Target, an acyl-CoA thioesterase from Solimonas fluminis: MSAWAAIAAWTRFPSGPTPPIRASARSCGWPSCGWRGWSRSASRSGADNPHFPVRQGRIRDIFRSLSMSTPQRSDYGHFLQIPTRWGDLDALGHVNNTNFFVFDESVRLDYFEMFSRDNPRFWKEEGLILANLGCDFVAQLHHPSVVDAGFRIARLGRSSMKTEAGMFVGEKLVAVTRGTLVWFDYTQQKPAPIPDHVRAGIRSRERVAPEEG
Starting design, a 71-residue minibinder: DDDDELVLEAARAFSRYLRANPDRYRPLSSHLFRRNGRLMYLIFFYDYRDGRYKAVLFSADASSKERFDAN

Predicted structure:
């Protein structure tokens, strides 16, 4: 069982309209098994580590991505068809929500094939690191289905990109993933500026121009 | 290792932000695991403003380069 499948079996979430009971500031309802591992480990980290964005502004960027408007199919110039599999189901016959992270990975790698197909050094000497990936669970996904996964680069920074994938079944949006990719020099094990030819290739493919900066 | 500390630091900062905004966000669960040797931290929560369940995955995962080549 993959790590995703094990997590999915443990953390099934409904996608219905009924929210959880609103917690007060002092009684957030955080699950004890997940929270315990977090609180102890976090006290050991250096707050001033230069390799990862821990400033408040970068946290707000993650939330801003997760709060963006509903994507439309017409926003995307790149799609991958991903059939669901019986092995993706939970005990109630629904496709487990963690599979959307796998679907994002599939369409993301498919998107970047335009740079890797004719460049044997791509993914070996330089490429991309996923720093974070968020998912908005819009509707339940049932099996059998074919997911039309649309993928785009929403923002181009110096070394980073903001991604968006819309997961559609027919015209119905079932999930949205949004993430941060960092252009990475694997030889030096550090971030590097996005090469001009990669920027140009992304711009030429996108139906909605990426934001810059 | 240094990548592990980056993941934990980012996830801690995010969780702190959720807790500081309880009228908007309800944390639900979190999961610490390894995939292809890299530390991953997955956080599930509810967004009361948007009326939706959401999740964020934190990773400094070099396995993206391996998945393309091996799988």
């Amino acid at each position: 069982m993959s790590a995703w499948a094990a997590i999915a079996a443990w953390t099934r979430f409904p996608s219905g309209p009924t929210p959880p009971i609103r917690a007060s500031a002092r009684s957030c309802g955080w699950p004890s098994c997940g929270w315990r591992g977090w609180s102890r480990s976090a006290s050991r980290s250096g707050a001033d580590n230069p390799h990862f964005p821990v400033r408040q502004g970068r946290i707000r960027d993650i939330f801003r991505s997760l709060s963006m408007s509903t994507p439309q199919r017409s926003d995307y110039g790149h799609f991958l068809q991903i059939p669901t599999r019986w092995g993706d189901l939970d005990a109630l016959g629904h496709v487990n929500n963690t599979n959307f992270f796998v679907f994002d990975e599939s369409v993301r790698l498919d998107y970047f094939e335009m740079f890797s197909r004719d460049n044997p050094r791509f993914w070996k000497e330089e490429g991309l690191i996923l720093a974070n990936l968020g998912c908005d669970f819009v509707a339940q996904l049932h099996h059998p289905s074919v997911v039309d996964a649309g993928f785009r680069i929403a923002r181009l920074g110096r070394s980073s990109m903001k991604t968006e994938a819309g997961m559609f079944v027919g015209e119905k949006l079932v999930a949205v993933t949004r993430g941060t990719l960092v252009w990475f020099d694997y030889t030096q094990q550090k971030p590097a500026p996005i090469p001009d030819h990669v920027r140009a290739g992304i711009r030429s493919r996108e139906r909605v121009a990426p934001e810059e900066g | 290792d240094d990548d592990d500390e980056l993941v934990l630091e980012a996830a801690r900062a995010f969780s702190r932000y959720l807790r500081a905004n309880p009228d908007r966000y309800r944390p639900l669960s979190s999961h610490l695991f390894r995939r292809n040797g890299r530390l991953m931290y997955l956080i599930f929560f509810y967004d009361y403003r948007d009326g939706r369940y959401k999740a964020v995955l934190f990773s400094a995962d070099a396995s993206s380069k391996e998945r393309f080549d091996a799988n």

Thioesterases of this kind split acyl-CoA into a free acid and coenzyme A. The site combined a greasy helix face (I59, I62, F63, L66), a proline-rich loop (P14 to P20) and an exposed strand edge (L128 to F137), with charges at R55, E105, R108 and D136. The binder laid its first helix along the target's helix face, while its third strand paired backbone to backbone with the target's strand. Every structure and every binding outcome here was computed from modelled complexes; none was measured.

Each trial altered the best design so far, and its changes were carried forward only if the result ranked better.

## Trial 1: P27→A and Y46→H

Both positions sat on binder strands facing target loops. P27 made only marginal contact with the target's W30, while Y46 lay against P19 and P20. The double change underperformed in silico, so the starting design remained the best design so far. A27 and H46 held no lasting target contacts, and the pose shifted. Histidine's smaller, more polar ring may have suited the prolines less well than tyrosine's, though the two changes were not separated.

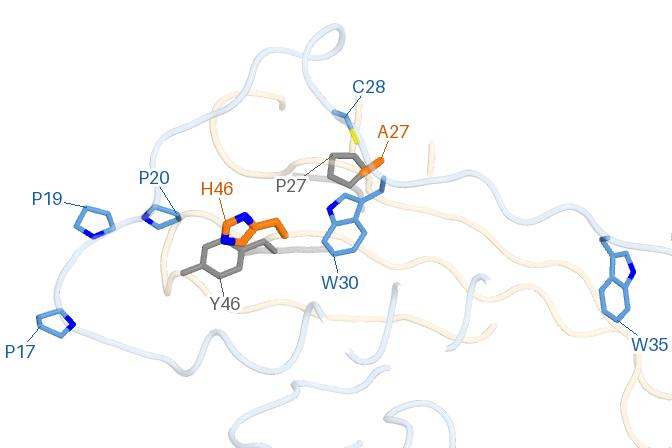
The changes Y46→H and P27→A near target residues P19, P20 and W30, with the old side chains in gray, the new ones in orange and the target's residues in blue. Dashes in these pictures mark polar contacts in a single prediction; the discussion ignores those that don't recur across predictions.

## Trial 2: E9→M

E9, on the binder's first helix, rested against the target's V54. Its replacement swapped a negative charge for a flexible, nonpolar side chain. The variant ranked better and became the best design so far. Yet M9 itself showed no lasting contact. Small gains appeared elsewhere, such as L42 against the target's I7, and R52 lost its packing on D136. These contacts don't clearly explain the prediction.

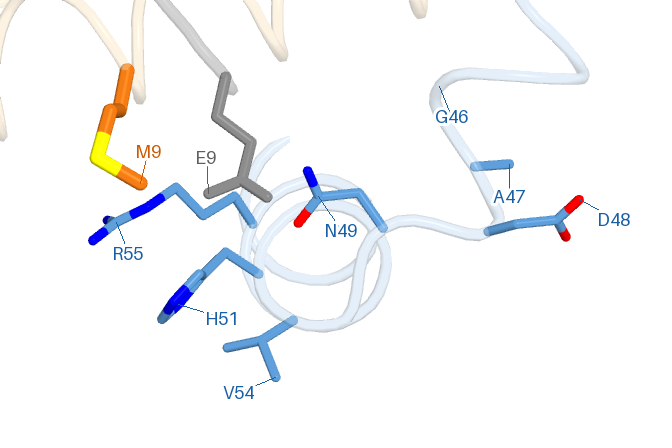
The change E9→M near target residues V54 and R55.

## Trial 3: Y17→I and K54→R

Y17, on the first helix, packed against the target's I59, R60 and F63. K54, on the third strand, touched L66 and D136, and its side chain hydrogen-bonded to the backbone of L66. Together the changes were predicted to strengthen binding, and both were carried forward. I17 kept only F63, whereas R54 kept its predecessor's contacts and added a salt bridge with D136, as R52 lost its own. The new charge pairing may have helped, but the pair of changes doesn't show which one mattered.

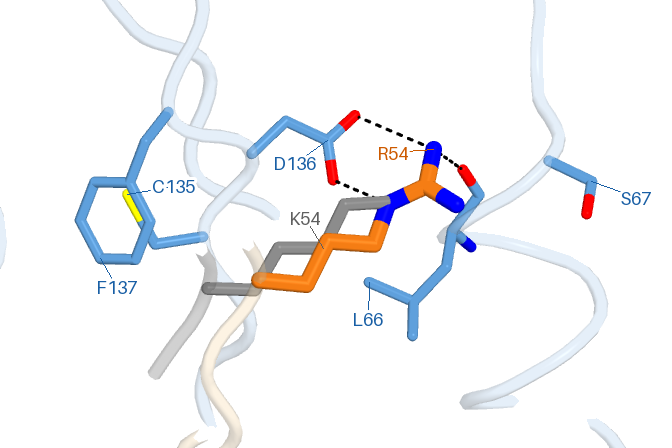
The change K54→R near target residues L66 and D136.

## Trial 4: F14→R

F14 sat on the first helix, its ring against the target's I59, I62 and F63. Arginine put a positive charge there. The variant was a far poorer predicted binder, and the best design so far was kept. R14 touched only I59, and D23's backbone hydrogen bond to R22 was lost as the pose shifted. A likely reason is that a charged side chain fits poorly among nonpolar neighbors.

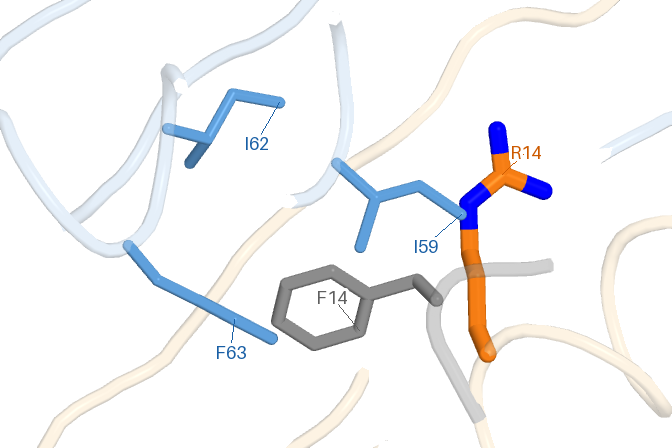
The change F14→R near target residues I59, I62 and F63.

## Trial 5: F45→M and F58→V

These strand residues both faced the target's helix: F45 packed on L66, and F58 on I59 and I62 as well as N132 of the neighboring strand. Both aromatic rings were replaced by nonaromatic side chains. The combination was predicted to be severely damaging and was not kept. The model could not place this variant reliably, so there were no new contacts to interpret, and the two changes can't be told apart.

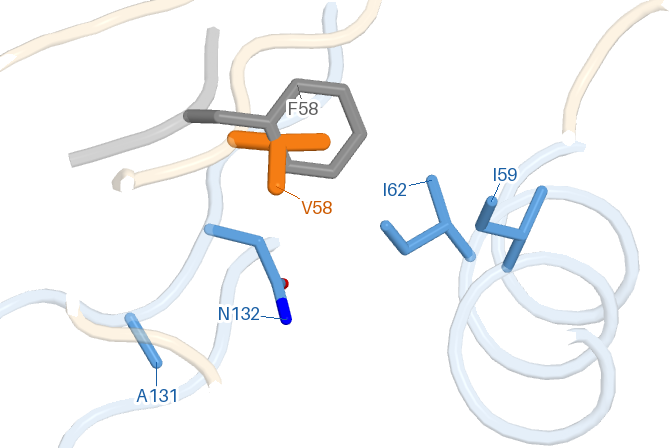
The change F58→V near target residues I59, I62 and N132.

## Trial 6: L6→E and A10→F

L6 and A10 lay on the first helix, touching the target's R55 and F52 respectively. One change added a negative charge, the other a large ring. The pair ranked worse, leaving the best design so far in place. E6 did form a salt bridge with R55, and F10 reached R55, R58 and I59, but F14 lost its contact with I59. The bulky new ring may have disturbed that neighbor; the added contacts did not make up for it in the prediction.

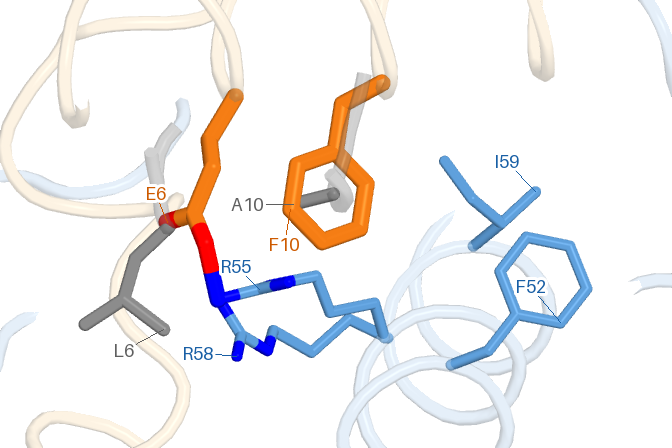
The changes A10→F and L6→E near target residues F52, R55, R58 and I59.

## Trial 7: R67→W

R67, on the binder's second helix, formed a salt bridge with the target's E105. Tryptophan offered a large ring but no charge. The change was predicted to weaken binding greatly, and R67 stayed. No dependable pose emerged for the variant. Losing the positive charge opposite E105 is a plausible cause, though no new contacts were available to test it.

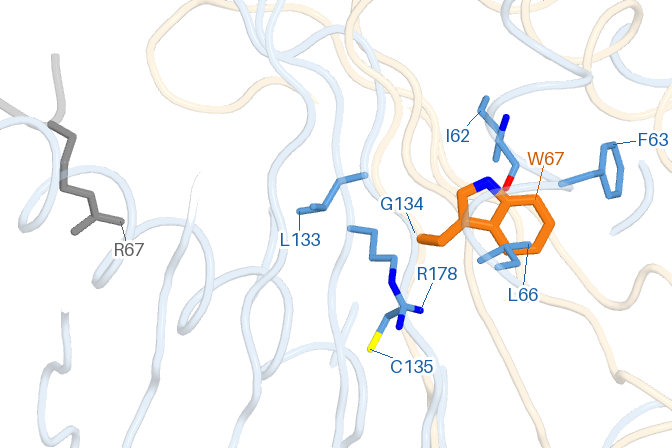
The change R67→W, laid onto the earlier design's pose, near target residues I62, F63 and L66.

## Trial 8: L32→R and A62→P

L32, on the first strand, had no lasting target contact. A62, in the loop after the third strand, packed on the target's I129. The double change outperformed the best design so far in silico and replaced it. R32 still touched nothing consistently, while P62 moved over to Y186. Next to it, S63 gained a hydrogen bond to R108 and a backbone pairing with L128. The gains clustered around the loop, which may point to proline's more rigid backbone, but L32→R was never tested separately.

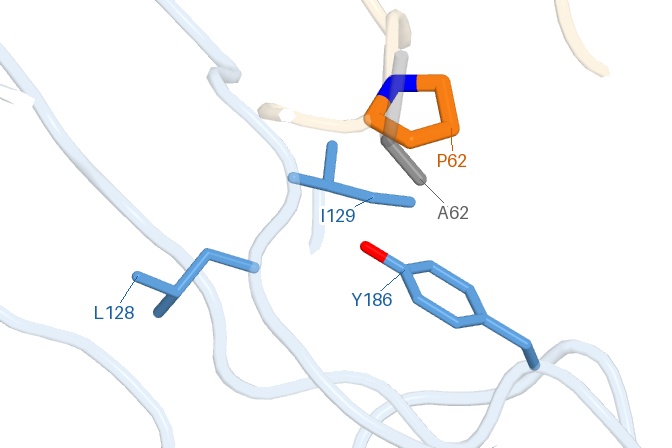
The change A62→P near target residues L128, I129 and Y186.

## Trial 9: L28→E and R54→Q

L28 grazed the target's P20. R54 packed on L66 and D136 and held its salt bridge with D136. This pair added a negative charge at one position and removed a positive one at the other. It ranked far worse and was dropped. Q54 still touched L66 and D136 but could not form the salt bridge; R52 formed one instead. E28 only brushed W30, and D23's backbone bond to R22 disappeared. Losing R54's charge may have contributed, with E28 as a confounder.

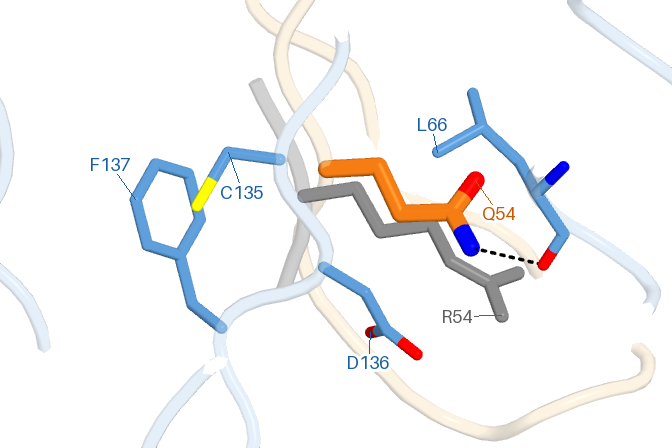
The change R54→Q near target residues L66 and D136.

## Trial 10: F44→L and Y46→I

On the second strand, F44 packed against the target's T11, F13 and F137, and Y46 against P19 and P20. Both changes kept a nonpolar side chain but gave up the ring. The result was a poorer predicted binder, so both aromatics were retained. L44 had only slight contact with W35 and F137, I46 reached P19 alone, and R26 lost P20. The smaller, ringless side chains probably covered less of this surface.

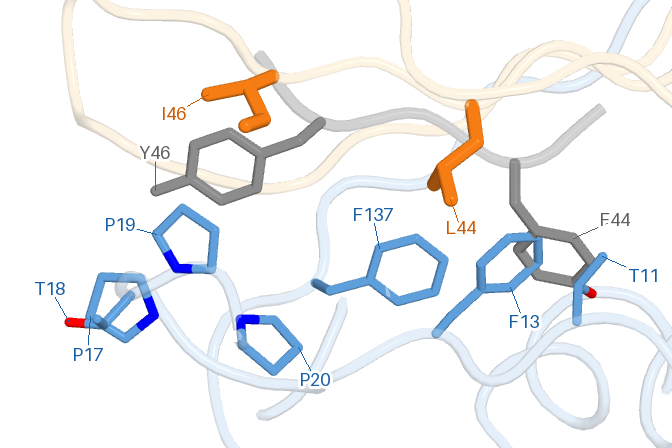
The changes F44→L and Y46→I near target residues T11, F13, P19, P20 and F137.

## Trial 11: F14→Y and R54→I

F14 again faced I59, I62 and F63, and R54 again paired with D136. Tyrosine kept the ring but added a hydroxyl; isoleucine removed the charge. Together they were predicted to be highly damaging, and neither was adopted. With no trustworthy pose, the contacts can't explain the drop or divide the blame.

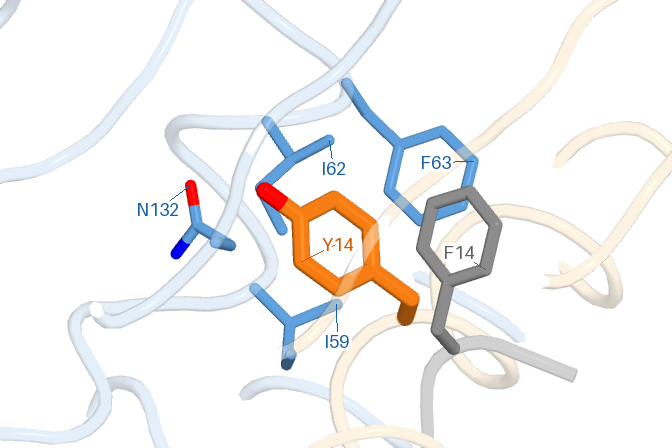
The change F14→Y, laid onto the earlier design's pose, near target residues I59, I62 and F63.

## Trial 12: L18→Y and F68→A

L18, on the first helix, packed on the target's F63. F68, on the second, had no lasting contact in this design. The pair underperformed badly in silico, and the best design so far was unchanged. Y18 turned to W30, A68 touched L109, and both the D3 to R55 salt bridge and F14's contact with I59 were lost. Losing nonpolar cover over F63 may have hurt, but F68→A was changed too.

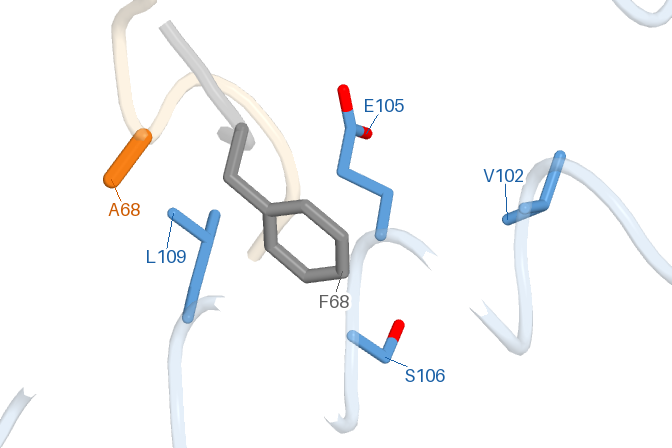
The change F68→A near target residues E105 and L109.

## Trial 13: F58→Y and S64→I

F58 packed on the target's I59, I62 and N132, while S64 lightly touched L109 and W123. The first change added a hydroxyl, the second a nonpolar branch. The variant ranked far below the best design so far and was rejected. Y58 kept only N132, and F14 lost I59, though I64 found A131. Tyrosine's polar hydroxyl may have been unwelcome beside the two isoleucines.

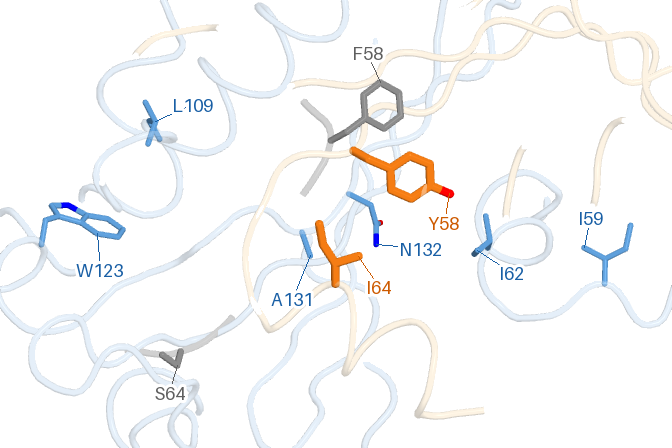
The changes F58→Y and S64→I near target residues I59, I62, A131 and N132.

## Trial 14: M9→E

This change restored the starting residue at position 9, where M9 now packed on the target's F52 and P53. It was predicted to be tolerated, ranking about level, and M9 was kept. E9 held F52 but not P53. D61 gained a salt bridge with R58 while D3 lost one with R55, a mixed exchange that fits a neutral result.

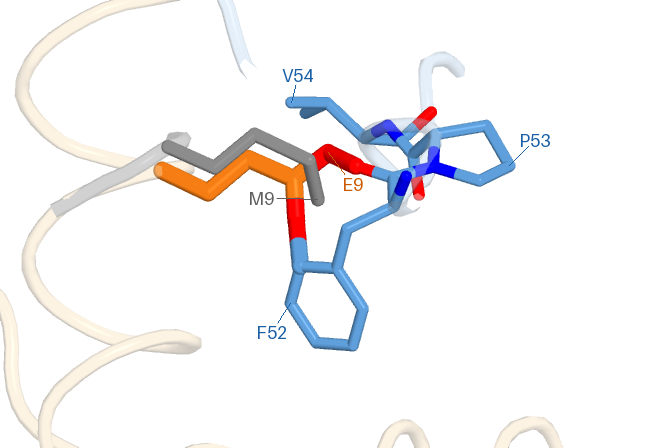
The change M9→E near target residues F52, P53 and V54, with the old binder laid onto the new pose.

## Trial 15: R26→P and Y53→H

R26 packed on the target's P20 and A23, its side chain hydrogen-bonding to the backbone of I21. Y53 packed on P14, T18, P20 and F137, its side chain bonding to the backbone of T18. The double change was a much poorer predicted binder and was discarded. P26 barely met P20, and H53 kept only F137, including the backbone pairing. Both side-chain hydrogen bonds were gone, a likely but shared cause.

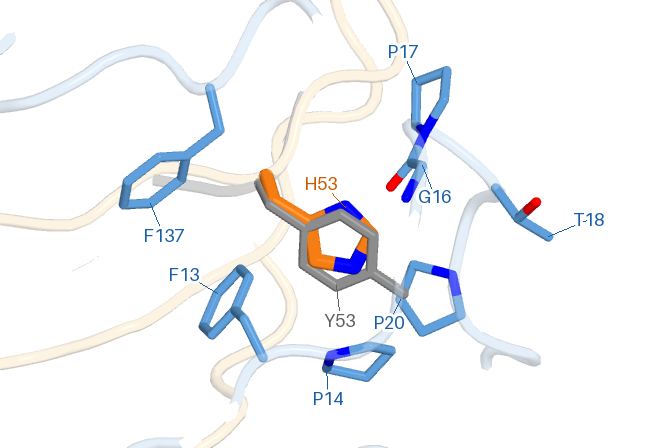
The change Y53→H near target residues P14, T18, P20 and F137.

## Trial 16: V56→F and F58→H

V56 packed on the target's I62, beside F58 on I59, I62 and N132. The pair was predicted to weaken binding sharply, so the original residues stayed. F56 reached I62 and N132, but H58 had only faint contact with R58, A131 and N132. Histidine's polarity probably suited the isoleucines poorly, although the larger F56 may also have interfered.

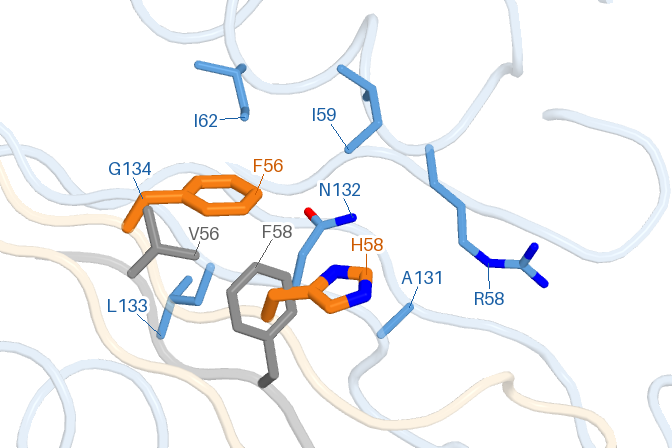
The changes V56→F and F58→H near target residues I59, I62 and N132.

## Trial 17: A20→G

A20, near the end of the first helix, scarcely touched the target's W35. Glycine removed just its methyl group. Even so, the variant ranked far worse, and A20 was retained. G20 made no lasting contact, and the binder adopted a different pose. Since little direct contact was at stake, glycine's greater backbone flexibility in a helix is a plausible reason.

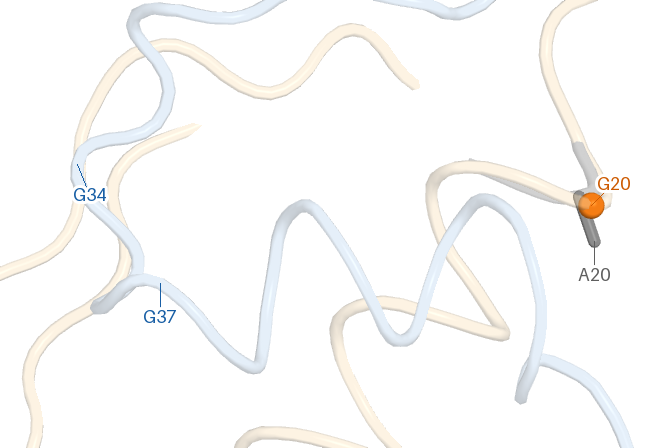
The change A20→G near target residues G34 and G37.

## The best design overall

The best design was the one from trial 8, carrying E9→M, Y17→I, L32→R, K54→R and A62→P. It ranked far better than the starting design in silico.

Final design: DDDDELVLMAARAFSRILRANPDRYRPLSSHRFRRNGRLMYLIFFYDYRDGRYRAVLFSADPSSKERFDAN

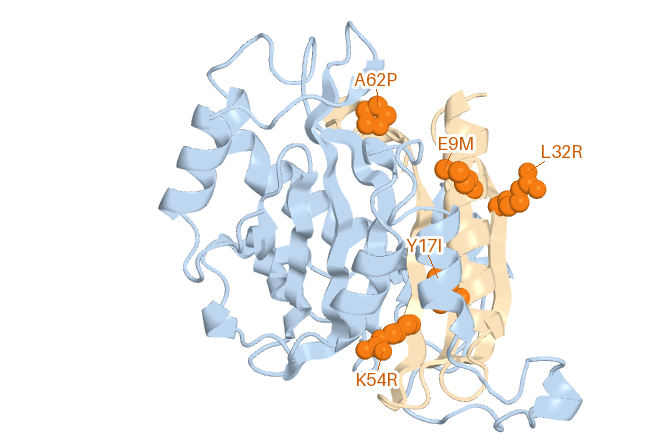
The whole final complex, with the target in pale blue, the binder in pale orange and the side chains that differ from the start as orange spheres.

## What this target wants from a binder

The predictions favor a nonpolar, aromatic face against the target's I59, I62 and F63. Phenylalanine at 14 is the best supported choice, since arginine alone was strongly damaging there. Phenylalanine at 58 also looks important: valine, tyrosine and histidine all accompanied large losses, though always alongside another change.

Around the proline-rich loop and F137, the predictions favor aromatic side chains at 44, 46 and 53, with R26 nearby, although these positions were tested only in pairs. Positive charges suit the acidic spots: R67 opposite E105, and R54 opposite D136, the latter with less certainty because its partners also changed.

Alanine at 20 appears to support the helix, and glycine is best avoided there. Position 9 is more forgiving, as methionine and glutamate ended about level. P62 belongs to a favorable pair whose credit remains shared. Above all, the predictions advise against putting charge into the greasy helix face, trimming the aromatics that cover it, or counting on a new contact to repay a disturbed neighbor.